# Exploring a nanobody interface, one substitution at a time

The target is bacterial 2-amino-4-hydroxy-6-hydroxymethyldihydropteridine pyrophosphokinase.

Target sequence: MRTVSVNIGTNLGDREANLRRAVDEIARSVGSTPRVSSIYESEAWGYQSDNPFFNIAVEFESDLPVGRLLDIFQRIEREAGSSSHRNADGSYADRQLDIDIVYAGDEVVDTATVVLPHPRMDKREFVLAPLCELSPGWRHPVSLLTAAEMLARLRATDKTDRK

Starting nanobody, numbered sequentially along the chain: QVQLQESGGGLVQAGGSLRLSCAASEHTYIIVSMGWFRQAPGKEREFVAAILWSNGITYYADSVKGRFTISRDNAKRTQYLQMSSLKPEDTAVYYCAALVRPRGGSSGDNDRYWGQGTQVTVSS

Modelled complex:
């Protein structure tokens, strides 16, 4: 039994309803009541959309193997109507629902289908901010930084790198 | 309480080699990972290398790839950092780090421990 943390994003349709349905489906599928962050809003960039993203962190206790969790989340995405992450021209598409596993306890996984902890989490404020609301003290098993430390570093780097 | 006992620092000429070691005490704790960080005067502590304890997979900062090798001895609960082709820029206090948890604990009980540090000085 360990804590699993996921990030759920949506920028298409009724975004709050999408998030509520996803949380309910996760709770049913994993058999426990998850903790859920506030909604974090960000601009959609890198593709042709005026719809801002909503992102949340969702955390729950589970013994399920990571591969099993991935299968569950992909089913939830499909049933919500998500089928592609990119338009035909290579730009990102609006997303009905996007569920990414951020960490599972202190597991480090690097397979063709999943990399944990999420390999780009330290560069993504829309991942770190909601994560820090729930688990600011979670410590990355390789870098040994907490979620809070990663977020502080990201914000300091963004300020410097804007030049 | 886990104690980390570092050894192997010292003064070396550029191009030389050193081997650091660090043993983790307290066998009632499971080692999740171990690693090395370093801090030069006036700079922030930076990641150097890490090794996952269960499977031996290693990670390195870009500045040391190809020159430093981290390894472990499970039975001795000891990690090693072989440093080769040392440069003056490698001069720093090197800290052993470990992520551990008590036996029977979960990942939520993971805690980070630091060693006292060992000085590595590379003269030109």
């Amino acid at each position: 039994m360990r804590t699993v943390s996921v990030n759920i994003g949506t920028n298409l349709g009724d975004r709050e309803a999408n998030l509520r349905r996803a949380v309910d489906e996760i709770a049913r599928s994993v058999g426990s009541t998850p903790r859920v962050s506030s909604i974090y809003e960000s601009e959609a960039w890198g593709y042709q959309s005026d719809n801002p993203f909503f992102n949340i962190a969702v955390e729950f206790e589970s013994d399920l193997p990571v591969g099993r969790l991935l299968d569950i989340f992909q089913r939830i995405e499909r049933e919500a109507g998500s089928s592609s992450h990119r338009n035909a021209d290579g730009s990102y598409a609006d997303r009905q629902l996007d569920i990414d596993i951020v960490y599972a306890g202190d597991e480090v996984v690097d397979t063709a289908t999943v990399v944990l902890p999420h390999p780009r989490m330290d560069k993504r404020e829309f991942v770190l901010a909601p994560l820090c609301e729930l688990s600011p003290g979670w410590r990355h098993p390789v870098s040994l930084l907490t979620a809070a430390e990663m977020l502080a570093r990201l914000r300091a780097t963004d300020k410097t790198d804007r030049k | 309480q886990v104690q980390l006992q570092e050894s192997g620092g010292g003064l070396v000429q550029a191009g030389g080699s050193l081997r650091l070691s660090c043993a983790a005490s307290e066998h009632t704790y499971i080692i999740v990972s171990m690693g090395w960080f370093r801090q030069a005067p006036g700079k922030e502590r930076e990641f150097v290398a890490a090794i996952l304890w269960s499977n031996g997979i290693t990670y390195y900062a870009d500045s040391v790839k190809g020159r430093f090798t981290i390894s472990r001895d499970n039975a001795k609960r000891t990690q090693y950092l072989q440093m080769s082709s040392l440069k003056p820029e490698d001069t720093a206090v090197y800290y052993c780090a470990a992520l551990v948890r008590p036996r029977g604990g979960s990942s939520g009980d993971n805690d980070r421990y630091w060693g006292q540090g060992t000085q590595v000085t590379v003269s030109s």

All structures and binding effects here are computed predictions, not experimental measurements.

## Mutant 1: R112E

The R112E variant is predicted to lose much of its affinity. In the binder's CDR3, Arg112 sits beside the target's like-charged Arg139, packing against it and Leu144 while hydrogen-bonding to the Leu144 backbone. Glutamate would complement the charge, yet the mutant has no reliable binding pose, so the starting design stays.

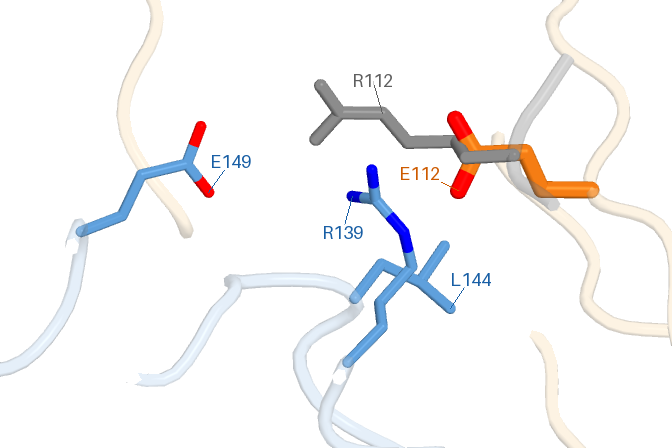
R112E near target Arg139, Leu144 and Glu149, with the old side chain gray, the new one orange and target residues blue. These views use one predicted model apiece and draw its polar contacts as dashes; the description keeps to bonds found in a majority of the models.

## Mutant 2: R112T

As I read the prediction, R112T is a large loss for binding. Threonine removes the like-charge pairing, but the binder's placement again becomes uncertain. Arginine's reach and backbone hydrogen bond probably outweigh any repulsion, and it is retained.

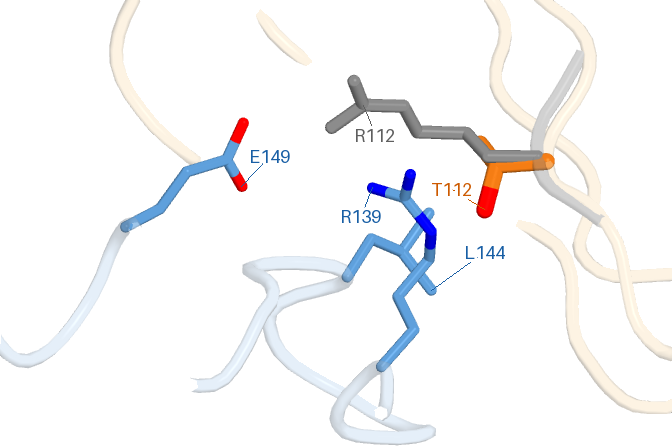
R112T, overlaid on the earlier pose, with target Arg139, Leu144 and Glu149.

## Mutant 3: Y59Q

With Y59Q in place, the binder is expected to bind far more loosely. Its CDR2 Tyr59 rests against the target's Val142, whereas the glutamine variant has no dependable pose. A flexible amide likely covers valine less well than an aromatic ring, and tyrosine stays.

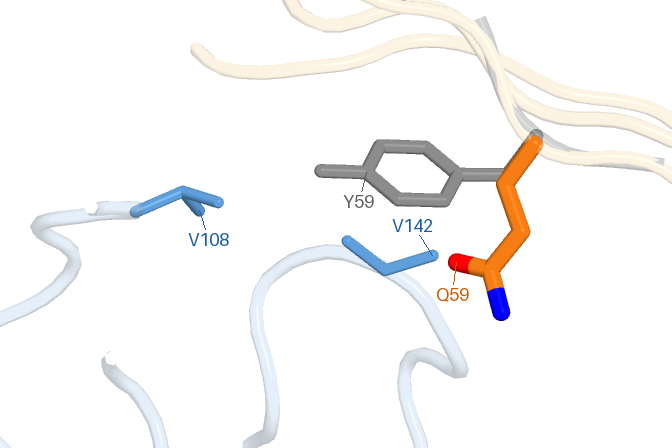
Y59Q, superimposed on the earlier pose, with target Val108 and Val142.

## Mutant 4: L52F

The model suggests that L52F leaves affinity far lower than before. Leu52, in the binder's CDR2, makes a hydrophobic contact with the target's Val108. Phenylalanine is also hydrophobic, but its rigid ring may not fit here. No convincing pose emerges, and the substitution is dropped.

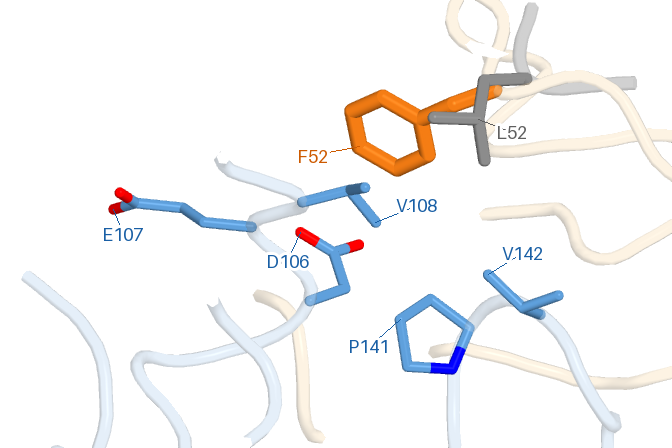
L52F amid target Asp106, Val108, Pro141 and Val142.

## Mutant 5: S107P

The S107P variant gains predicted affinity. The binder's CDR3 Ser107 lies against the target's Gly105 and Asp106. Proline keeps both contacts and adds Arg2, on a target strand. Its ring may supply extra packing surface while stiffening the binder's loop. This becomes the best design so far.

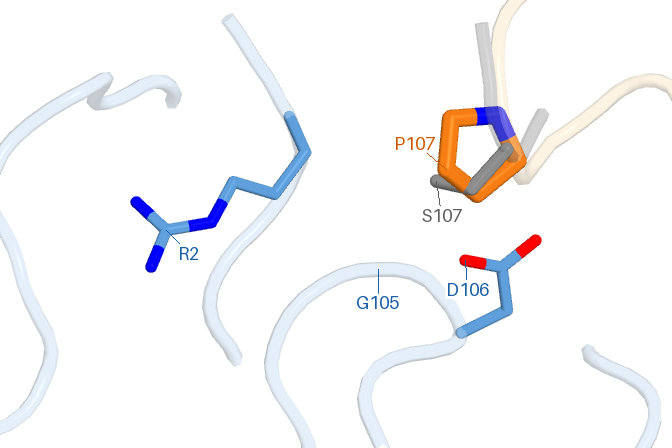
S107P beside target Arg2, Gly105 and Asp106.

## Mutant 6: S33R

To my eye, S33R is a major loss for modelled binding. The binder's CDR1 Ser33 hydrogen-bonds to the backbone of target Pro141. Arginine is probably too long for such a close approach, and the resulting complex is uncertain. Serine remains.

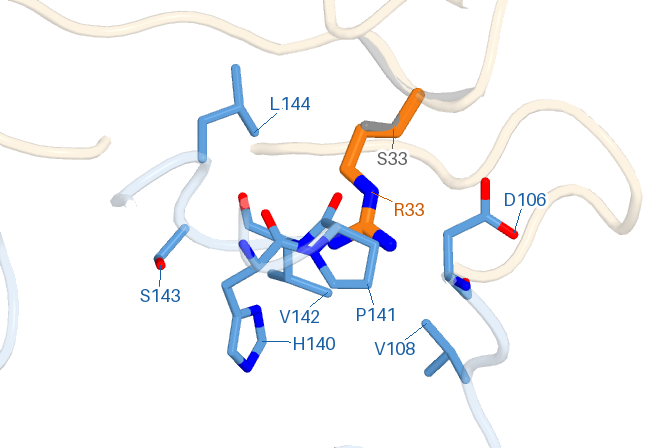
S33R, laid onto the earlier pose, near target Asp106, Val108 and the stretch from His140 to Leu144.

## Mutant 7: G105A

Once G105A is introduced, the binder is predicted to bind more tightly. Neither glycine nor alanine at this CDR3 position touches the target consistently. Nearby, the backbone of binder Gly108 gains a hydrogen bond to target Asp106, while binder Pro107 leaves target Gly105 and Asp106 but keeps Arg2.

Alanine restricts backbone freedom, so it may act indirectly by reshaping the loop. It joins S107P in the best design so far.

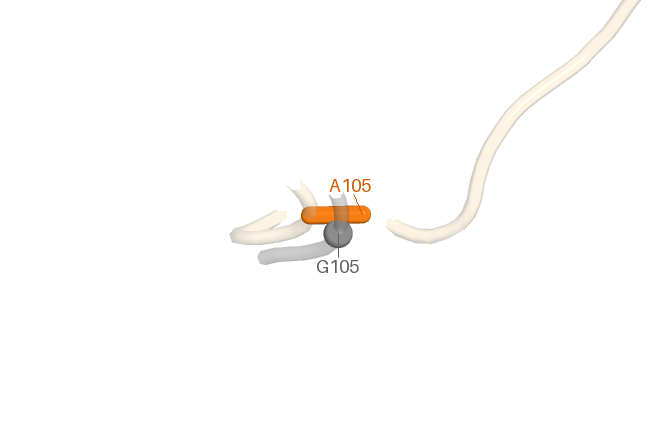
G105A, with no target residue close enough to be drawn.

## Mutant 8: N110R

The model puts affinity much lower after N110R. The binder's CDR3 Asn110 packs against and hydrogen-bonds to target Asp106. Arginine could in principle form a salt bridge there, but no trustworthy pose results, perhaps because it is too long. Asparagine stays.

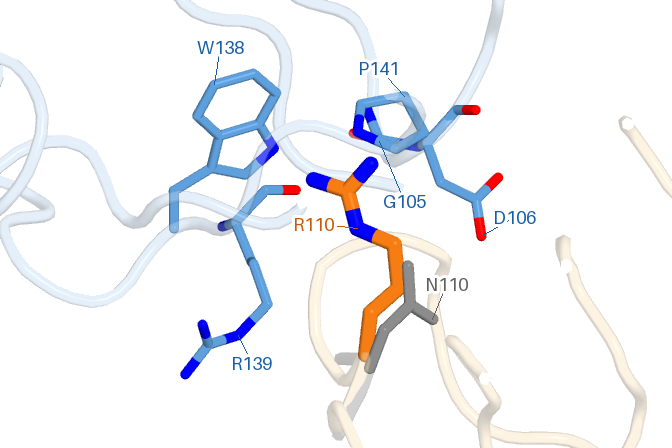
N110R, overlaid on the earlier pose, near target Gly105, Asp106, Trp138, Arg139 and Pro141.

## Mutant 9: N110E

The N110E variant suffers a steep drop in predicted affinity. It swaps a hydrogen-bond donor for a negative charge beside target Asp106, and its pose is unresolved. With both charges faring badly, asparagine's compact, neutral amide seems to matter, and it is kept.

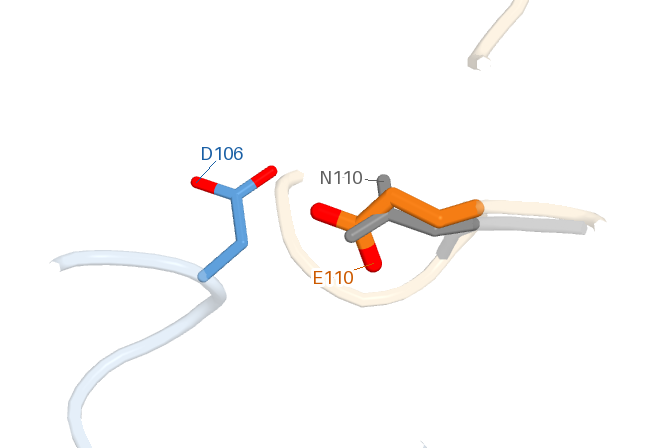
N110E, placed on the earlier pose, beside target Asp106.

## Mutant 10: V32A

I read V32A as a heavy loss for predicted binding. The binder's CDR1 Val32 leans against target Asp106. Alanine may be too short to maintain that contact, though the mutant's placement is too uncertain to tell. It is discarded.

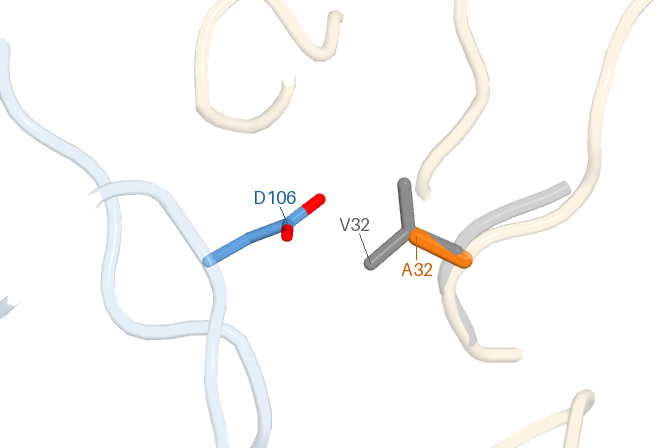
V32A next to target Asp106.

## Mutant 11: L52R

Carrying L52R, the binder is expected to hold the target much more loosely. A long, charged side chain replaces the leucine touching target Val108, and no credible pose is found. Like phenylalanine, arginine may be too bulky here, so it is not kept.

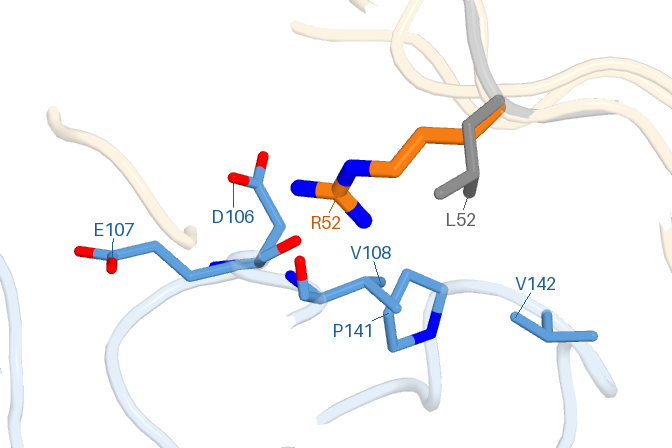
L52R, superimposed on the earlier pose, amid target Asp106, Val108, Pro141 and Val142.

## Mutant 12: V32W

The model suggests that V32W leaves affinity sharply reduced. Tryptophan offers far more surface than the valine touching target Asp106, but yields no well-defined complex. Together with alanine, this points to a site suited to an intermediate size. Valine remains.

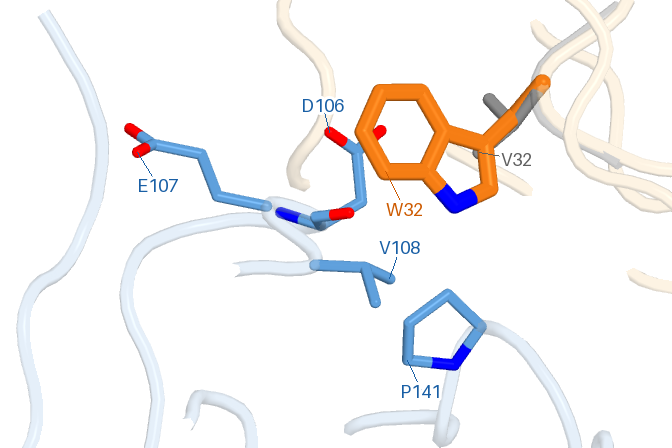
V32W, laid onto the earlier pose, near target Asp106, Val108 and Pro141.

## Mutant 13: P107T

The P107T variant loses a great deal of predicted affinity. Threonine gives up proline's contact with target Arg2 and instead touches target Gly105 and Asp106, as serine did. The backbone hydrogen bond from binder Gly108 to Asp106 also disappears. Proline probably helps hold the loop's shape, and it stays.

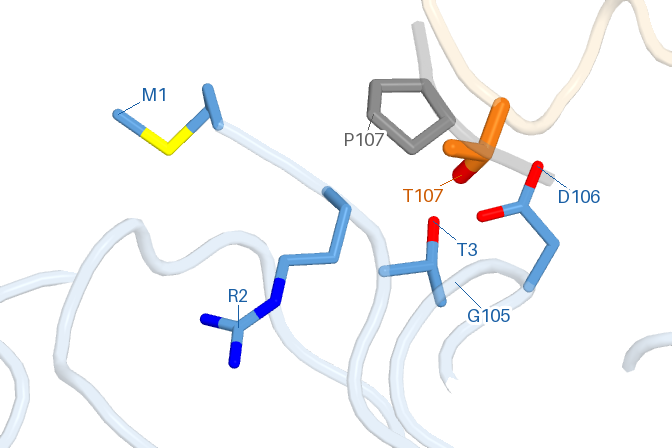
P107T near target Met1, Arg2, Thr3, Gly105 and Asp106.

## Mutant 14: L52I

The way I see it, L52I is a large gain for predicted binding. Isoleucine packs against target Val108 as leucine does, but its neighbors do more. Binder Asn55 now hydrogen-bonds to the Val108 backbone, and binder Tyr59 adds contact with that valine.

Isoleucine has leucine's size but branches nearer the backbone, which may let CDR2 settle closer than phenylalanine or arginine would allow. It joins S107P and G105A in the best design so far.

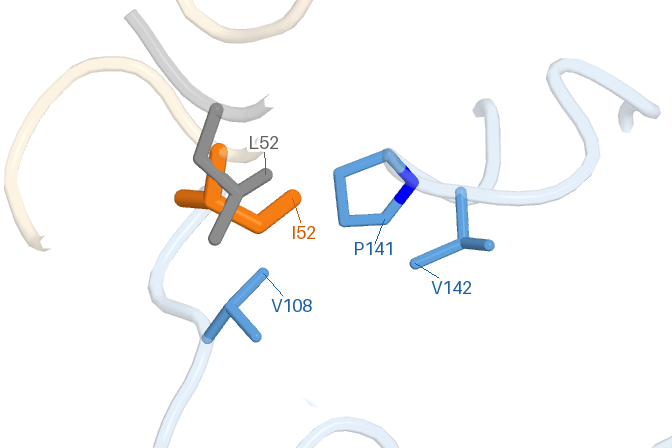
L52I beside target Val108, Pro141 and Val142.

## Mutant 15: N110Y

With N110Y, the binder is modelled to bind far more loosely. Tyrosine still touches target Asp106, but its hydrogen bond goes to that residue's backbone, and binder Gly108 loses its own bond to Asp106. All three replacements are larger than asparagine, suggesting that extra bulk disturbs this arrangement. Asparagine is retained.

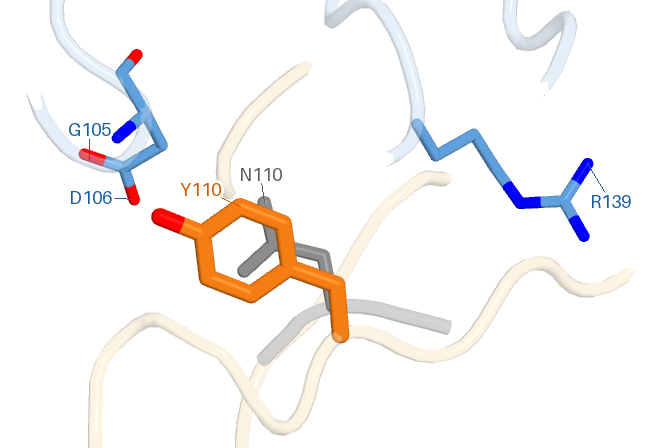
N110Y near target Gly105, Asp106 and Arg139.

## Mutant 16: R112E

Tried on the current background, R112E leaves computed affinity much lower than before. Glutamate now forms a salt bridge with target Arg139, but lacks arginine's packing and backbone hydrogen bond at target Leu144. Binder Trp114 picks up Leu144, while binder Leu99 loses contact with Arg139.

The new charge pair apparently cannot repay those losses, so arginine stays.

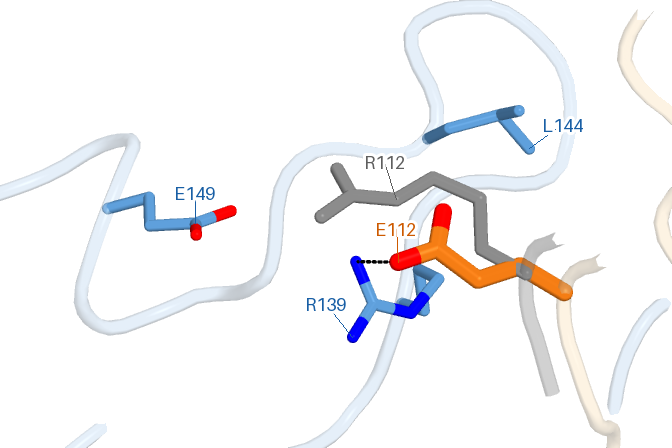
R112E beside target Arg139, Leu144 and Glu149.

## Mutant 17: R101L

The R101L variant is predicted to lose affinity substantially. The binder's CDR3 Arg101 forms a salt bridge with target Asp106, which leucine cannot do. The mutant has no reliable pose, consistent with that bridge being an anchor, and is set aside.

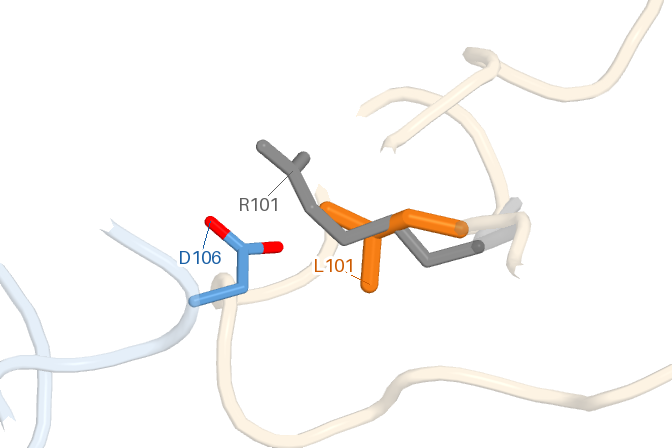
R101L, overlaid on the earlier pose, beside target Asp106.

## The resulting design

The best design overall is Mutant 14, carrying L52I + G105A + S107P. Its interface is modelled with confidence, and it is predicted to bind far better than the starting nanobody.

Final sequence: QVQLQESGGGLVQAGGSLRLSCAASEHTYIIVSMGWFRQAPGKEREFVAAIIWSNGITYYADSVKGRFTISRDNAKRTQYLQMSSLKPEDTAVYYCAALVRPRGASPGDNDRYWGQGTQVTVSS

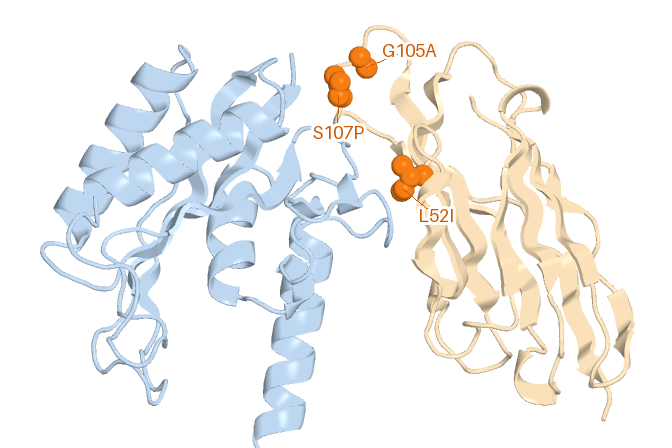
The whole final complex, with the target pale blue, the binder pale orange and side chains that differ from the start as orange spheres.

## What this target wants

Around target Asp106, the predictions favor a positive Arg101, a compact polar Asn110 and a medium-sized Val32 on the binder. They also favor Pro107 against target Arg2, and Ala105, which probably helps position the Gly108 backbone to bond with Asp106.

At target Val108 and Val142, they favor closely fitted nonpolar surfaces: the binder's branched Ile52 on the former and aromatic Tyr59 across both, with Asn55 bonding to the Val108 backbone.

Along the target loop from Arg139 to Leu144, they favor the binder's small Ser33 and long Arg112, each hydrogen-bonding to target backbone. Binder Phe37, Phe47 and Leu99 add hydrophobic packing there, although none was varied.

The predictions argue against bulkier residues at binder positions 32, 33, 52 and 110, shrinking Val32, and giving up the Tyr59 ring, the Pro107 ring or the Arg101 charge. They also discourage replacing Arg112 merely to remove a like-charge pairing, since its other contacts appear to be worth more.